The target is an Immunity protein 35 domain-containing protein from Actinoallomurus.

Target sequence, possibly a single domain: MHSMTREAATRIAKLFIERTFPADQYPRIVIIDSATIESPCGWMFVYTTEKALETRDSNYGLIGAGPVLVRREDGRIVEFSSKYTPQAALQAYEQDPARFPSNG

Starting binder, a nanobody numbered sequentially along its chain: QVQLVESGGGLVQAGGSLRLSCAASGFTFSDYAMGWYRQAPGKQRELVAAITSRGNTQYADFVEGRFTISRGNAKNTVYLQMNSLSVEDTAVYYCATFEWDGGYFHIAYWGQGTQVTVSS

The predicted pose of the binder on its target:
Amino acid sequence: MHSMTREAATRIAKLFIERTFPADQYPRIVIIDSATIESPCGWMFVYTTEKALETRDSNYGLIGAGPVLVRREDGRIVEFSSKYTPQAALQAYEQDPARFPSNG
Amino acid sequence: QVQLVESGGGLVQAGGSLRLSCAASGFTFSDYAMGWYRQAPGKQRELVAAITSRGNTQYADFVEGRFTISRGNAKNTVYLQMNSLSVEDTAVYYCATFEWDGGYFHIAYWGQGTQVTVSS
């Protein structure tokens, strides 16, 4: 097994987004690269609509989309409630990973 | 002080309908996105529906067209019309407000919740 890279983790996150927000039902969704956090346990991603980023207008924003962790150890997704900032989600995961089951 | 007060929950037979209301106070309601979340025992709280300040709506996939979120800005109230309920819809339903961070939303305030129980 080779170590997970940010590129590979980003591809996994994009696939999750594609499945969760199908393009025929949602505007274009993009990862907010500047909000991505790398840690020993993986990469925490935040995403929203491209239009919201371009316009800075919350009326185009993606609501209820919490951050997602791609685990370094196995590339699995952990979804977080939108109540978490990415920093808080990561802290909560590191304190008690068992609270946050992964998805396939 | 911000208050969100849910009402309209209760016991309903499968196939039935309920209408939830959430009365809001302590902030400029018309400026904020609002949403409904639910939490079943042993599960994480999950989005059901959301509505932006200008009325754009977003729904979770499991809603499958059965629920409608709306807002009455003159009454400072957000609604969730729930039709064709099934046992899987049993949960505590929470009203929420969102803060905008210039790129994404996160929750600023929760209501107390209202129980919805769907019997078969």

All structures and effects on binding described here come from computed models of the complex, not from measurements.

## Mutant 1

The binder mutation p.Asn56Leu, in CDR2, weakens predicted binding relative to the starting design. Asn56 hydrogen-bonds to the backbone of target Asn59, which a leucine side chain cannot do. The mutant has no reliable pose, however, so the cause remains uncertain.

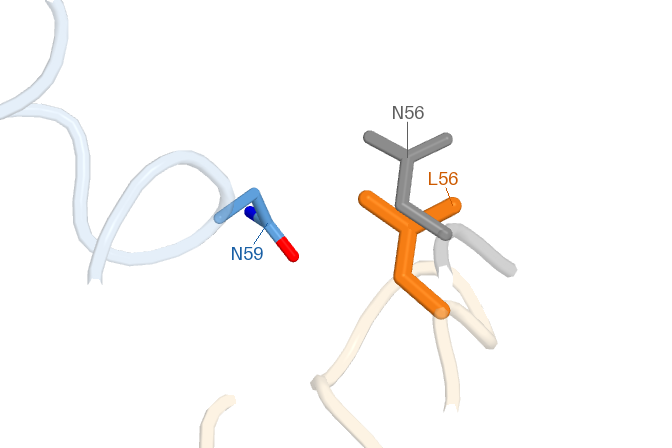
Close-up of p.Asn56Leu with target Asn59, showing the old side chain in gray, the new one in orange and the target in blue. Throughout, dashed lines are the polar contacts of just the one model drawn; the text goes by what most predictions agree on, which may be fewer bonds.

## Mutant 2

With p.Thr52Phe in CDR2, predicted binding is about the same. Thr52 touches and hydrogen-bonds to target Asn59; phenylalanine gives up the bond but also reaches target Gly61 and Ile63. Binder Leu47 gains contact with target Ile63, while binder Gln58 loses target Gly61 and Leu62. Gains and losses appear to cancel, and the starting design is retained.

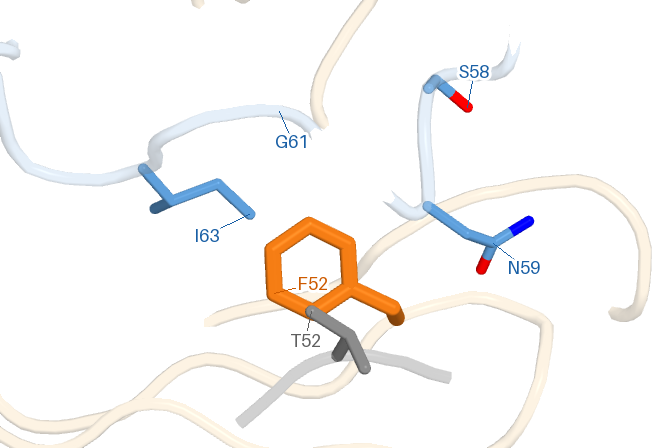
The p.Thr52Phe site with target Ser58, Asn59, Gly61 and Ile63.

## Mutant 3

The CDR3 pair p.Trp100Tyr + p.Ile107Thr ranks far lower. In the starting design, Trp100 lies against target Ala52, Asp57, Ser58 and Gly61, and Ile107 against target Lys83. Both replacements are smaller, but without a dependable model of the complex, neither can be singled out.

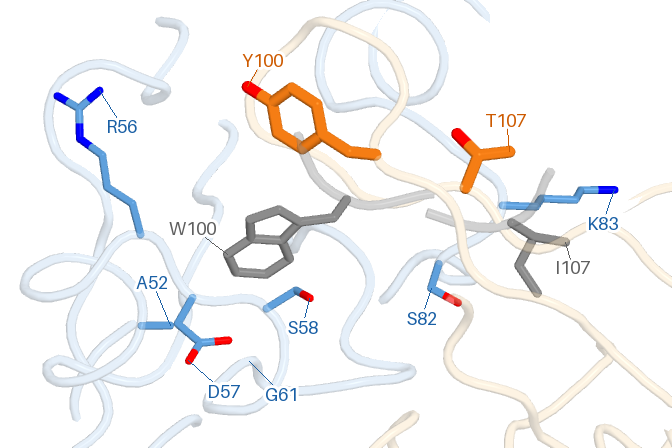
The p.Trp100Tyr + p.Ile107Thr mutant laid onto the earlier design's pose, with target residues including Ala52, Ser58 and Lys83.

## Mutant 4

Combining p.Thr52Phe + p.Phe105Tyr + p.His106Tyr strengthens the modelled interaction, and this becomes the best design so far. Phe52 again covers target Asn59, Gly61 and Ile63. In CDR3, Tyr105 preserves the ring's packing against target Ser58, Gly61 and Ile63 and adds a hydrogen bond to the Ser58 backbone. Tyr106 grazes target Ser82, where histidine had no consistent partner, and binder Ile107 now touches Ser82 and bonds to it backbone to backbone. Because p.Thr52Phe alone is neutral, the gain probably involves the CDR3 mutations.

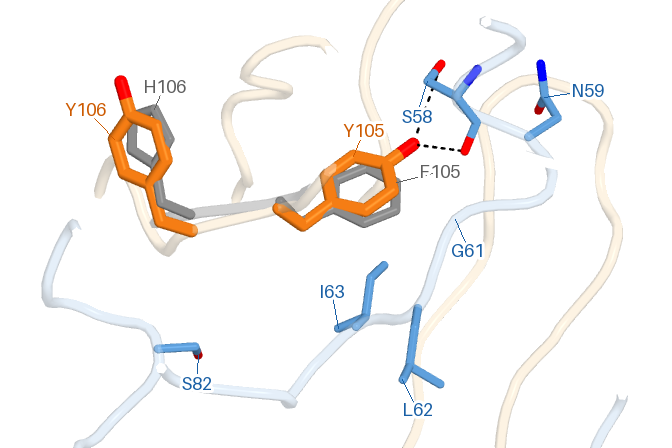
The p.Phe105Tyr + p.His106Tyr sites with target residues including Ser58, Ile63 and Ser82.

## Mutant 5

By the model, p.Phe52Tyr + p.Asn56Thr + p.Tyr105Ser is far less likely to bind. All three binder positions previously met the target loop running from Ser58 to Ile63, and the mutant cannot be placed reliably. Removing the ring at 105 plausibly costs packing, although the CDR2 mutations may also contribute.

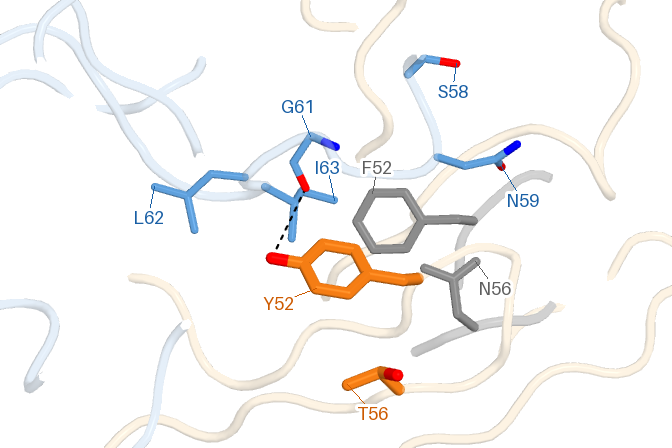
Close-up of p.Phe52Tyr + p.Asn56Thr with target Ser58 through Ile63.

## Mutant 6

Predicted binding is stronger with p.Ser53Lys + p.Ile107Thr, and both mutations are carried forward. In CDR2, Ser53 had hydrogen-bonded to target Asn59, whereas Lys53 only brushes target Ser58 and Asn59; binder Asn56 gains a further bond to Asn59. Thr107 loses packing against target Ser82 and Lys83 but keeps the backbone pairing with Ser82 and adds a hydrogen bond to it. A small hydroxyl side chain may suit this polar spot, though its effect is not isolated.

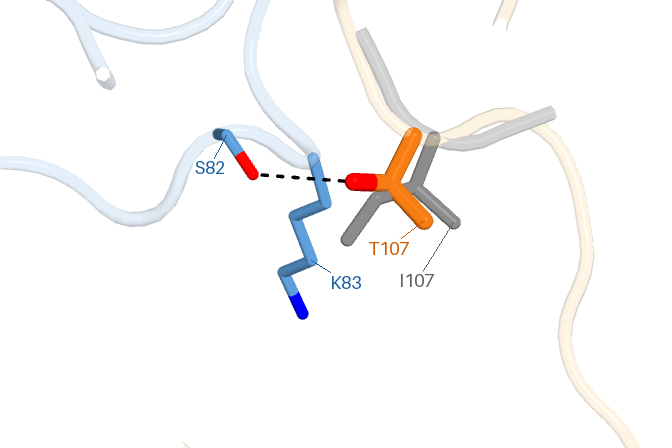
The p.Ile107Thr site with target Ser82 and Lys83.

## Mutant 7

The modelled interaction gets much weaker with p.Gln58Leu + p.Trp100Leu. Binder Gln58, in CDR2, had touched target Ile63 and hydrogen-bonded to its backbone, while Trp100 rested on target Ser58 and Gly61. Leucine offers neither an amide nor a flat ring, and either loss could explain why no convincing pose emerges.

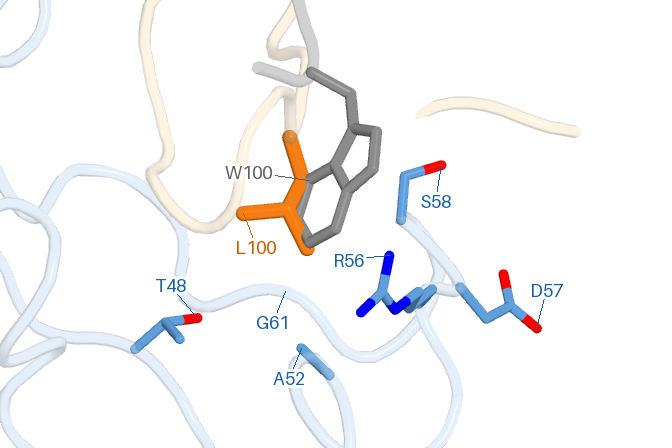
Close-up of p.Trp100Leu with target residues including Ala52, Ser58 and Gly61.

## Mutant 8

The CDR2 mutant p.Ala50Leu + p.Phe52Ile ranks far below the best design so far. Ala50 and Phe52 both contacted target Ile63, with the ring extending to target Asn59 and Gly61. Leucine may crowd this site, or isoleucine may cover it poorly, but the new complex is too uncertain to tell.

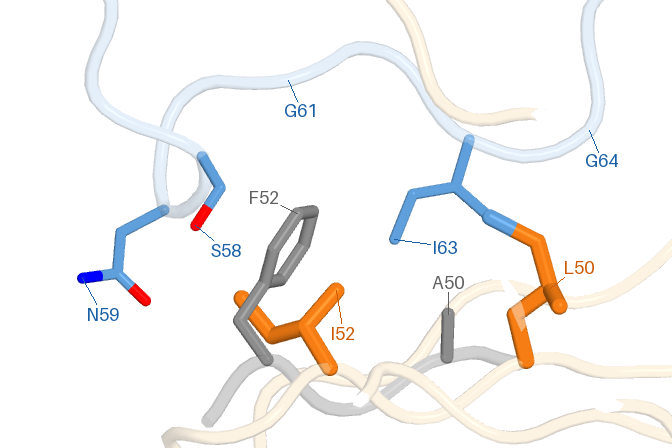
The p.Ala50Leu + p.Phe52Ile sites with target residues including Asn59, Gly61 and Ile63.

## Mutant 9

The reversion p.Tyr105Phe leaves predicted binding essentially unchanged, so Tyr105 stays. Phenylalanine loses the hydrogen bond to the backbone of target Ser58 but still lies against Ser58, Gly61 and Ile63. The hydroxyl therefore seems to add little here, and is unlikely to account by itself for the gain in mutant 4.

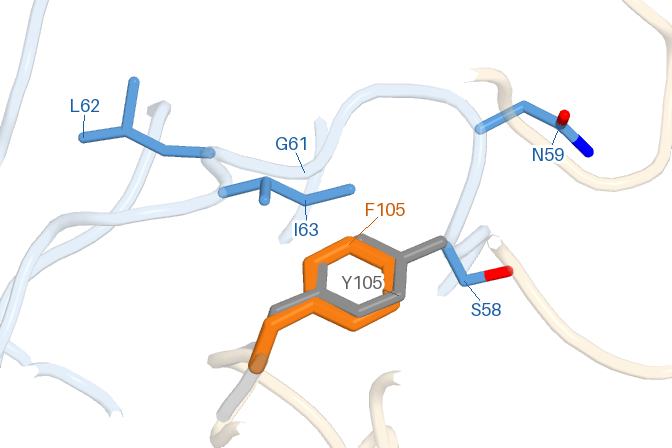
Close-up of p.Tyr105Phe with target Ser58 through Ile63.

## Mutant 10

Introducing p.Trp100Arg + p.Tyr106Glu into CDR3 makes binding much less likely, by the model. Trp100 had contacted target Ser58 and Gly61, and Tyr106 lies against target Thr85 in the best design so far. The mutant finds no settled pose, possibly because charged side chains are costly to bury against these uncharged residues.

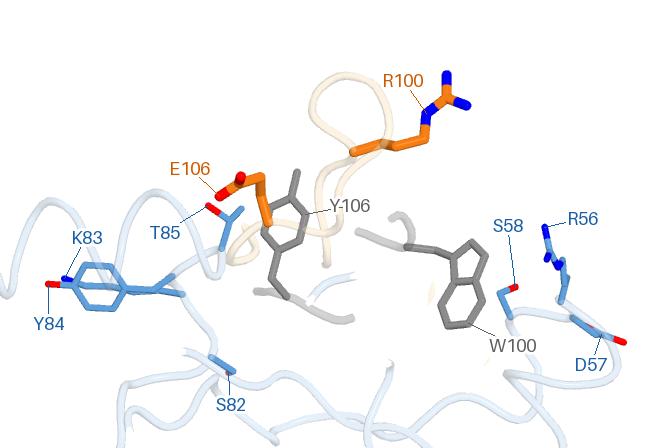
The p.Trp100Arg + p.Tyr106Glu mutant superimposed on the earlier design's pose, with target residues including Asp57, Ser58 and Thr85.

## Mutant 11

For p.Tyr104Asn + p.Tyr106Lys, predicted binding is far weaker. Tyr104, in CDR3, had covered a hydrophobic patch formed by target Ile32, Val46 and Pro86, with Tyr106 on target Thr85. A short amide and a flexible, charged chain are probably poor substitutes for these rings, although their own contacts cannot be assigned.

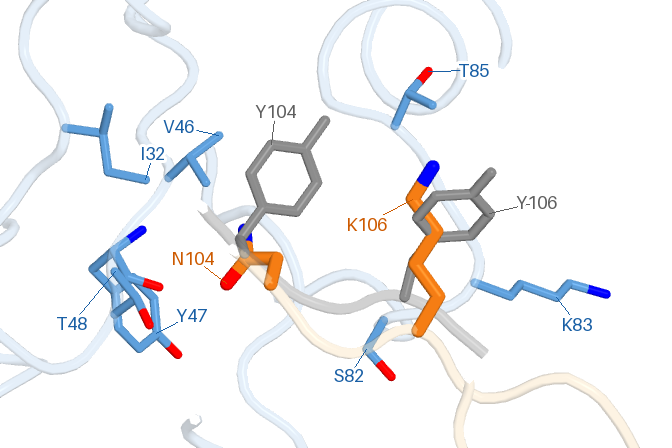
The p.Tyr104Asn + p.Tyr106Lys sites with target residues including Ile32, Val46 and Thr85.

## Mutant 12

The CDR3 combination p.Phe98Ile + p.Gly103Ile + p.Tyr104Phe greatly weakens the modelled interaction. Previously, Phe98 met target Ile63, the Gly103 backbone hydrogen-bonded to target Thr48, and Tyr104 occupied the hydrophobic patch. Replacing glycine with a branched residue could distort the loop, but there is no trustworthy pose, and any of the three mutations may be responsible.

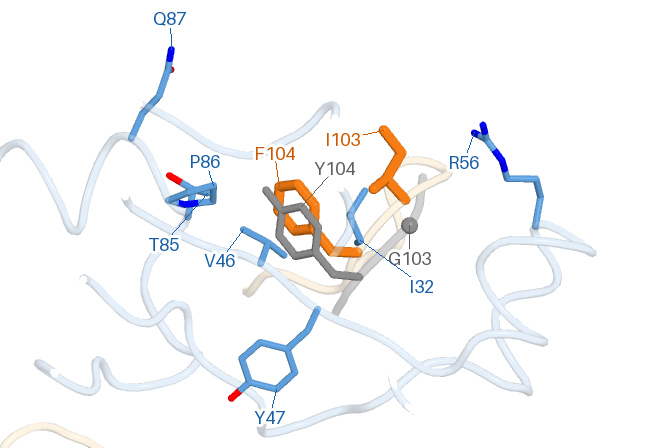
Close-up of p.Gly103Ile + p.Tyr104Phe with target residues including Ile32, Val46 and Pro86.

## Mutant 13

With p.Phe98Met + p.Tyr105Arg, the design ranks much lower. Both original rings bordered target Ile63, and the mutant's position on the target is unresolved. Flexible side chains, one of them charged, may enclose this hydrophobic residue less well.

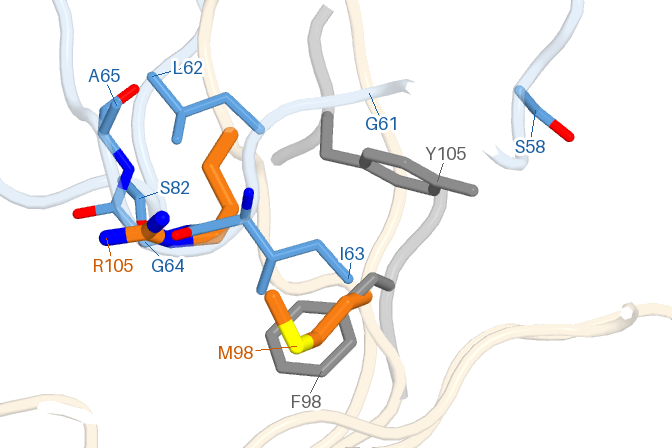
The p.Phe98Met + p.Tyr105Arg mutant laid onto the earlier design's pose, with target residues including Ser58, Gly61 and Ile63.

## Mutant 14

At the same positions, p.Phe98Tyr + p.Tyr105Asn makes predicted binding much weaker. It adds a hydroxyl to the ring beside target Ile63 and removes the ring that spanned target Ser58, Gly61 and Ile63. No reliable complex results, which is consistent with a preference for nonpolar packing here but does not separate the two mutations.

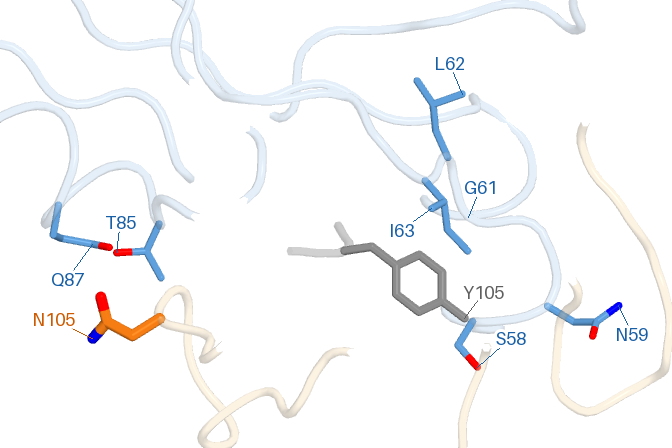
The p.Tyr105Asn site, overlaid on the earlier design's pose, with target residues including Ser58, Gly61 and Ile63.

## Mutant 15

The CDR2 mutant p.Asn56Ser + p.Gln58Trp is less likely to bind, according to the model. Ser56 only skims target Asn59, to which asparagine had hydrogen-bonded. Trp58 has no persistent target contact, so glutamine's bond and packing at target Ile63 disappear. Binder Phe52 also loses target Gly61, and binder Arg54 its backbone bond to target Asn59, suggesting that CDR2 loosens more widely.

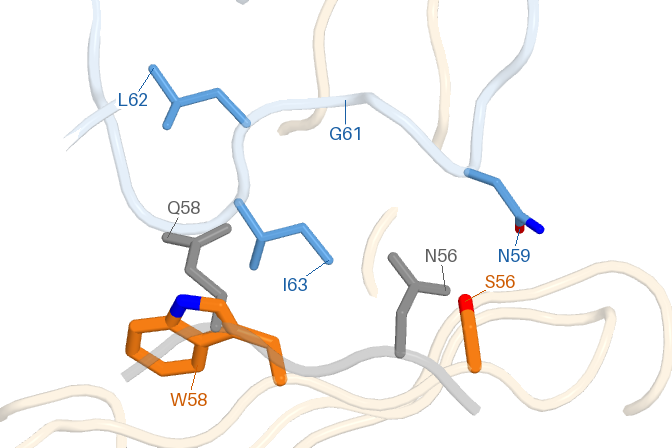
Close-up of p.Asn56Ser + p.Gln58Trp with target Asn59, Gly61, Leu62 and Ile63.

## Mutant 16

On its own, p.Trp100Tyr makes predicted binding far stronger and gives the best design so far. Tyr100 keeps contact with target Ser58 but not Gly61. Binder Tyr104 exchanges target Ile32 for Pro67 and gains a hydrogen bond to the backbone of target Tyr84, while binder Thr107 loses its added bond to target Ser82. The smaller ring may let CDR3 settle differently in this background.

Tyr100 and Thr107 together ranked far lower in mutant 3, which lacked the mutations at binder positions 52, 53, 105 and 106. Their effect thus appears to depend on the surrounding sequence, in a way the contacts do not explain.

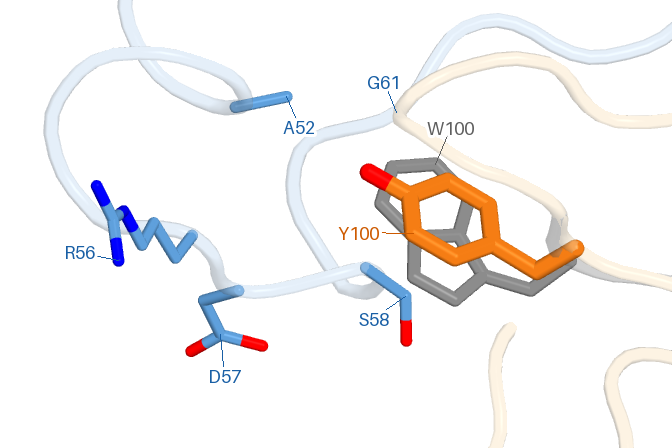
The p.Trp100Tyr site with target Ala52, Arg56, Asp57, Ser58 and Gly61.

## Mutant 17

The modelled interaction gets stronger with p.Arg54Gly + p.Asn56Ile, and both CDR2 mutations are kept. Gly54 gives up arginine's salt bridge to target Asp57 and its packing against target Asn59, but retains the backbone hydrogen bond to Asn59. Ile56 trades hydrogen bonding for packing against target Asn59 and Tyr60, and binder Tyr105 gains another bond to target Ser58. Since leucine at 56 ranked lower in mutant 1, hydrophobicity alone is an unlikely explanation; isoleucine's shape, glycine's flexibility or the intervening mutations may matter.

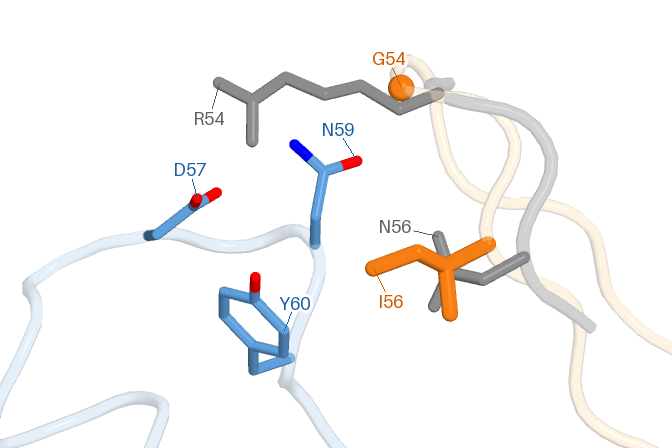
Close-up of p.Arg54Gly + p.Asn56Ile with target Asp57, Asn59 and Tyr60.

## Mutant 18

The CDR3 pair p.Gly102Asp + p.Tyr105Arg ranks far lower than the best design so far. Gly102 had only light contact with target Ile32 and Leu53, whereas Tyr105 bonded to target Ser58 and lay across Ser58, Gly61 and Ile63. As in mutant 13, a design with Arg105 cannot be positioned with confidence, though aspartate could also disturb the loop.

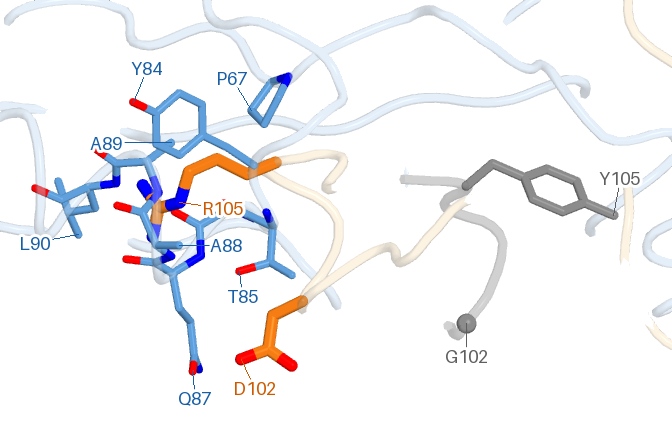
The p.Gly102Asp + p.Tyr105Arg mutant superimposed on the earlier design's pose, with target Pro67 and Tyr84 through Leu90.

## Mutant 19

Predicted binding weakens sharply with p.Tyr104Ile + p.Tyr105Trp + p.Tyr106Leu, and the mutations are not kept. Tyr104 had engaged target Val46, Pro67, Tyr84 and Pro86, Tyr105 the target loop around Gly61, and Tyr106 target Thr85. The aliphatic residues lack tyrosine's flat face and hydroxyl, and tryptophan may be too large, but no dependable pose distinguishes these possibilities.

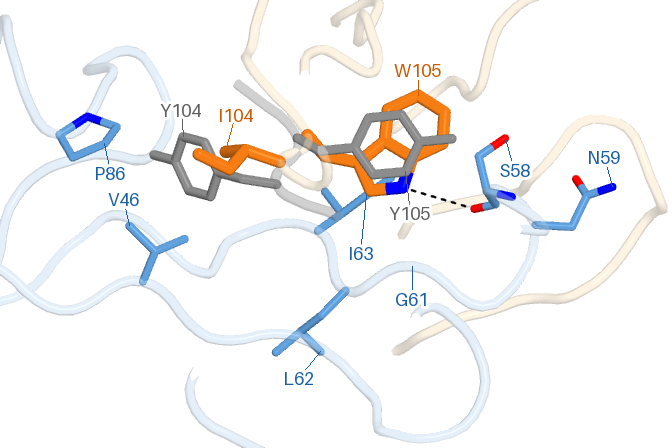
The p.Tyr104Ile + p.Tyr105Trp sites with target residues including Val46, Ser58, Ile63 and Pro86.

## Final design

The best design overall is mutant 17, which ranks far above the start and has a confidently predicted interface. It carries p.Thr52Phe + p.Ser53Lys + p.Arg54Gly + p.Asn56Ile + p.Trp100Tyr + p.Phe105Tyr + p.His106Tyr + p.Ile107Thr.

Final sequence: QVQLVESGGGLVQAGGSLRLSCAASGFTFSDYAMGWYRQAPGKQRELVAAIFKGGITQYADFVEGRFTISRGNAKNTVYLQMNSLSVEDTAVYYCATFEYDGGYYYTAYWGQGTQVTVSS

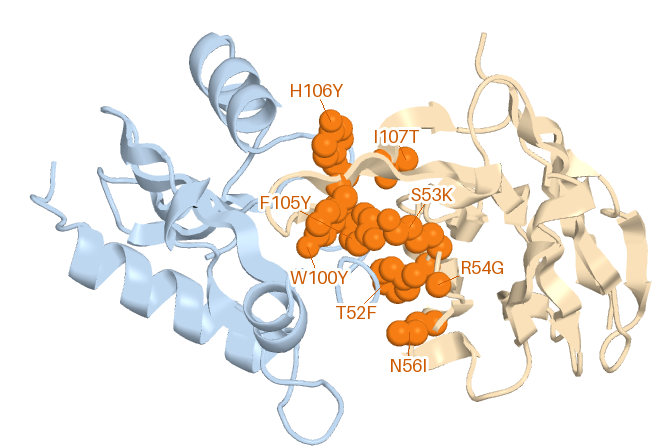
The whole final complex, with the target in pale blue, the binder in pale orange and side chains that differ from the start as orange spheres.

## What the predictions favor

The predictions favor a binder that surrounds the target's Ser58 to Ile63 loop with mostly nonpolar and aromatic side chains. Target Ile63 is central, contacted by binder Leu47, the small Ala50, and the rings of Phe52, Phe98 and Tyr105; phenylalanine serves about as well at 105 where tested. The amide of binder Gln58 bonds to the loop's backbone. Binder Gly54 and Ile56 are favored as a pair beside target Asn59 and Tyr60, with no need for the salt bridge to target Asp57. The clearest single gain is tyrosine over tryptophan at binder position 100, seen only after other mutations are in place.

On the adjoining surface, the models favor binder Tyr104 against target Val46, Pro67 and Pro86, binder Tyr106 against target Thr85, and backbone bonds from binder Gly103 and Thr107 to target Thr48 and Ser82, respectively. Binder framework residues Tyr37 and Asp61 add hydrogen bonds to target Ser82 and Tyr26.

The changes to avoid are replacing the binder's CDR3 rings with charged, small polar or aliphatic side chains, enlarging its Ala50, Gly102 or Gly103, and making its Gln58 hydrophobic. Each was tested only alongside other mutations, so these warnings apply most firmly to the combinations modelled.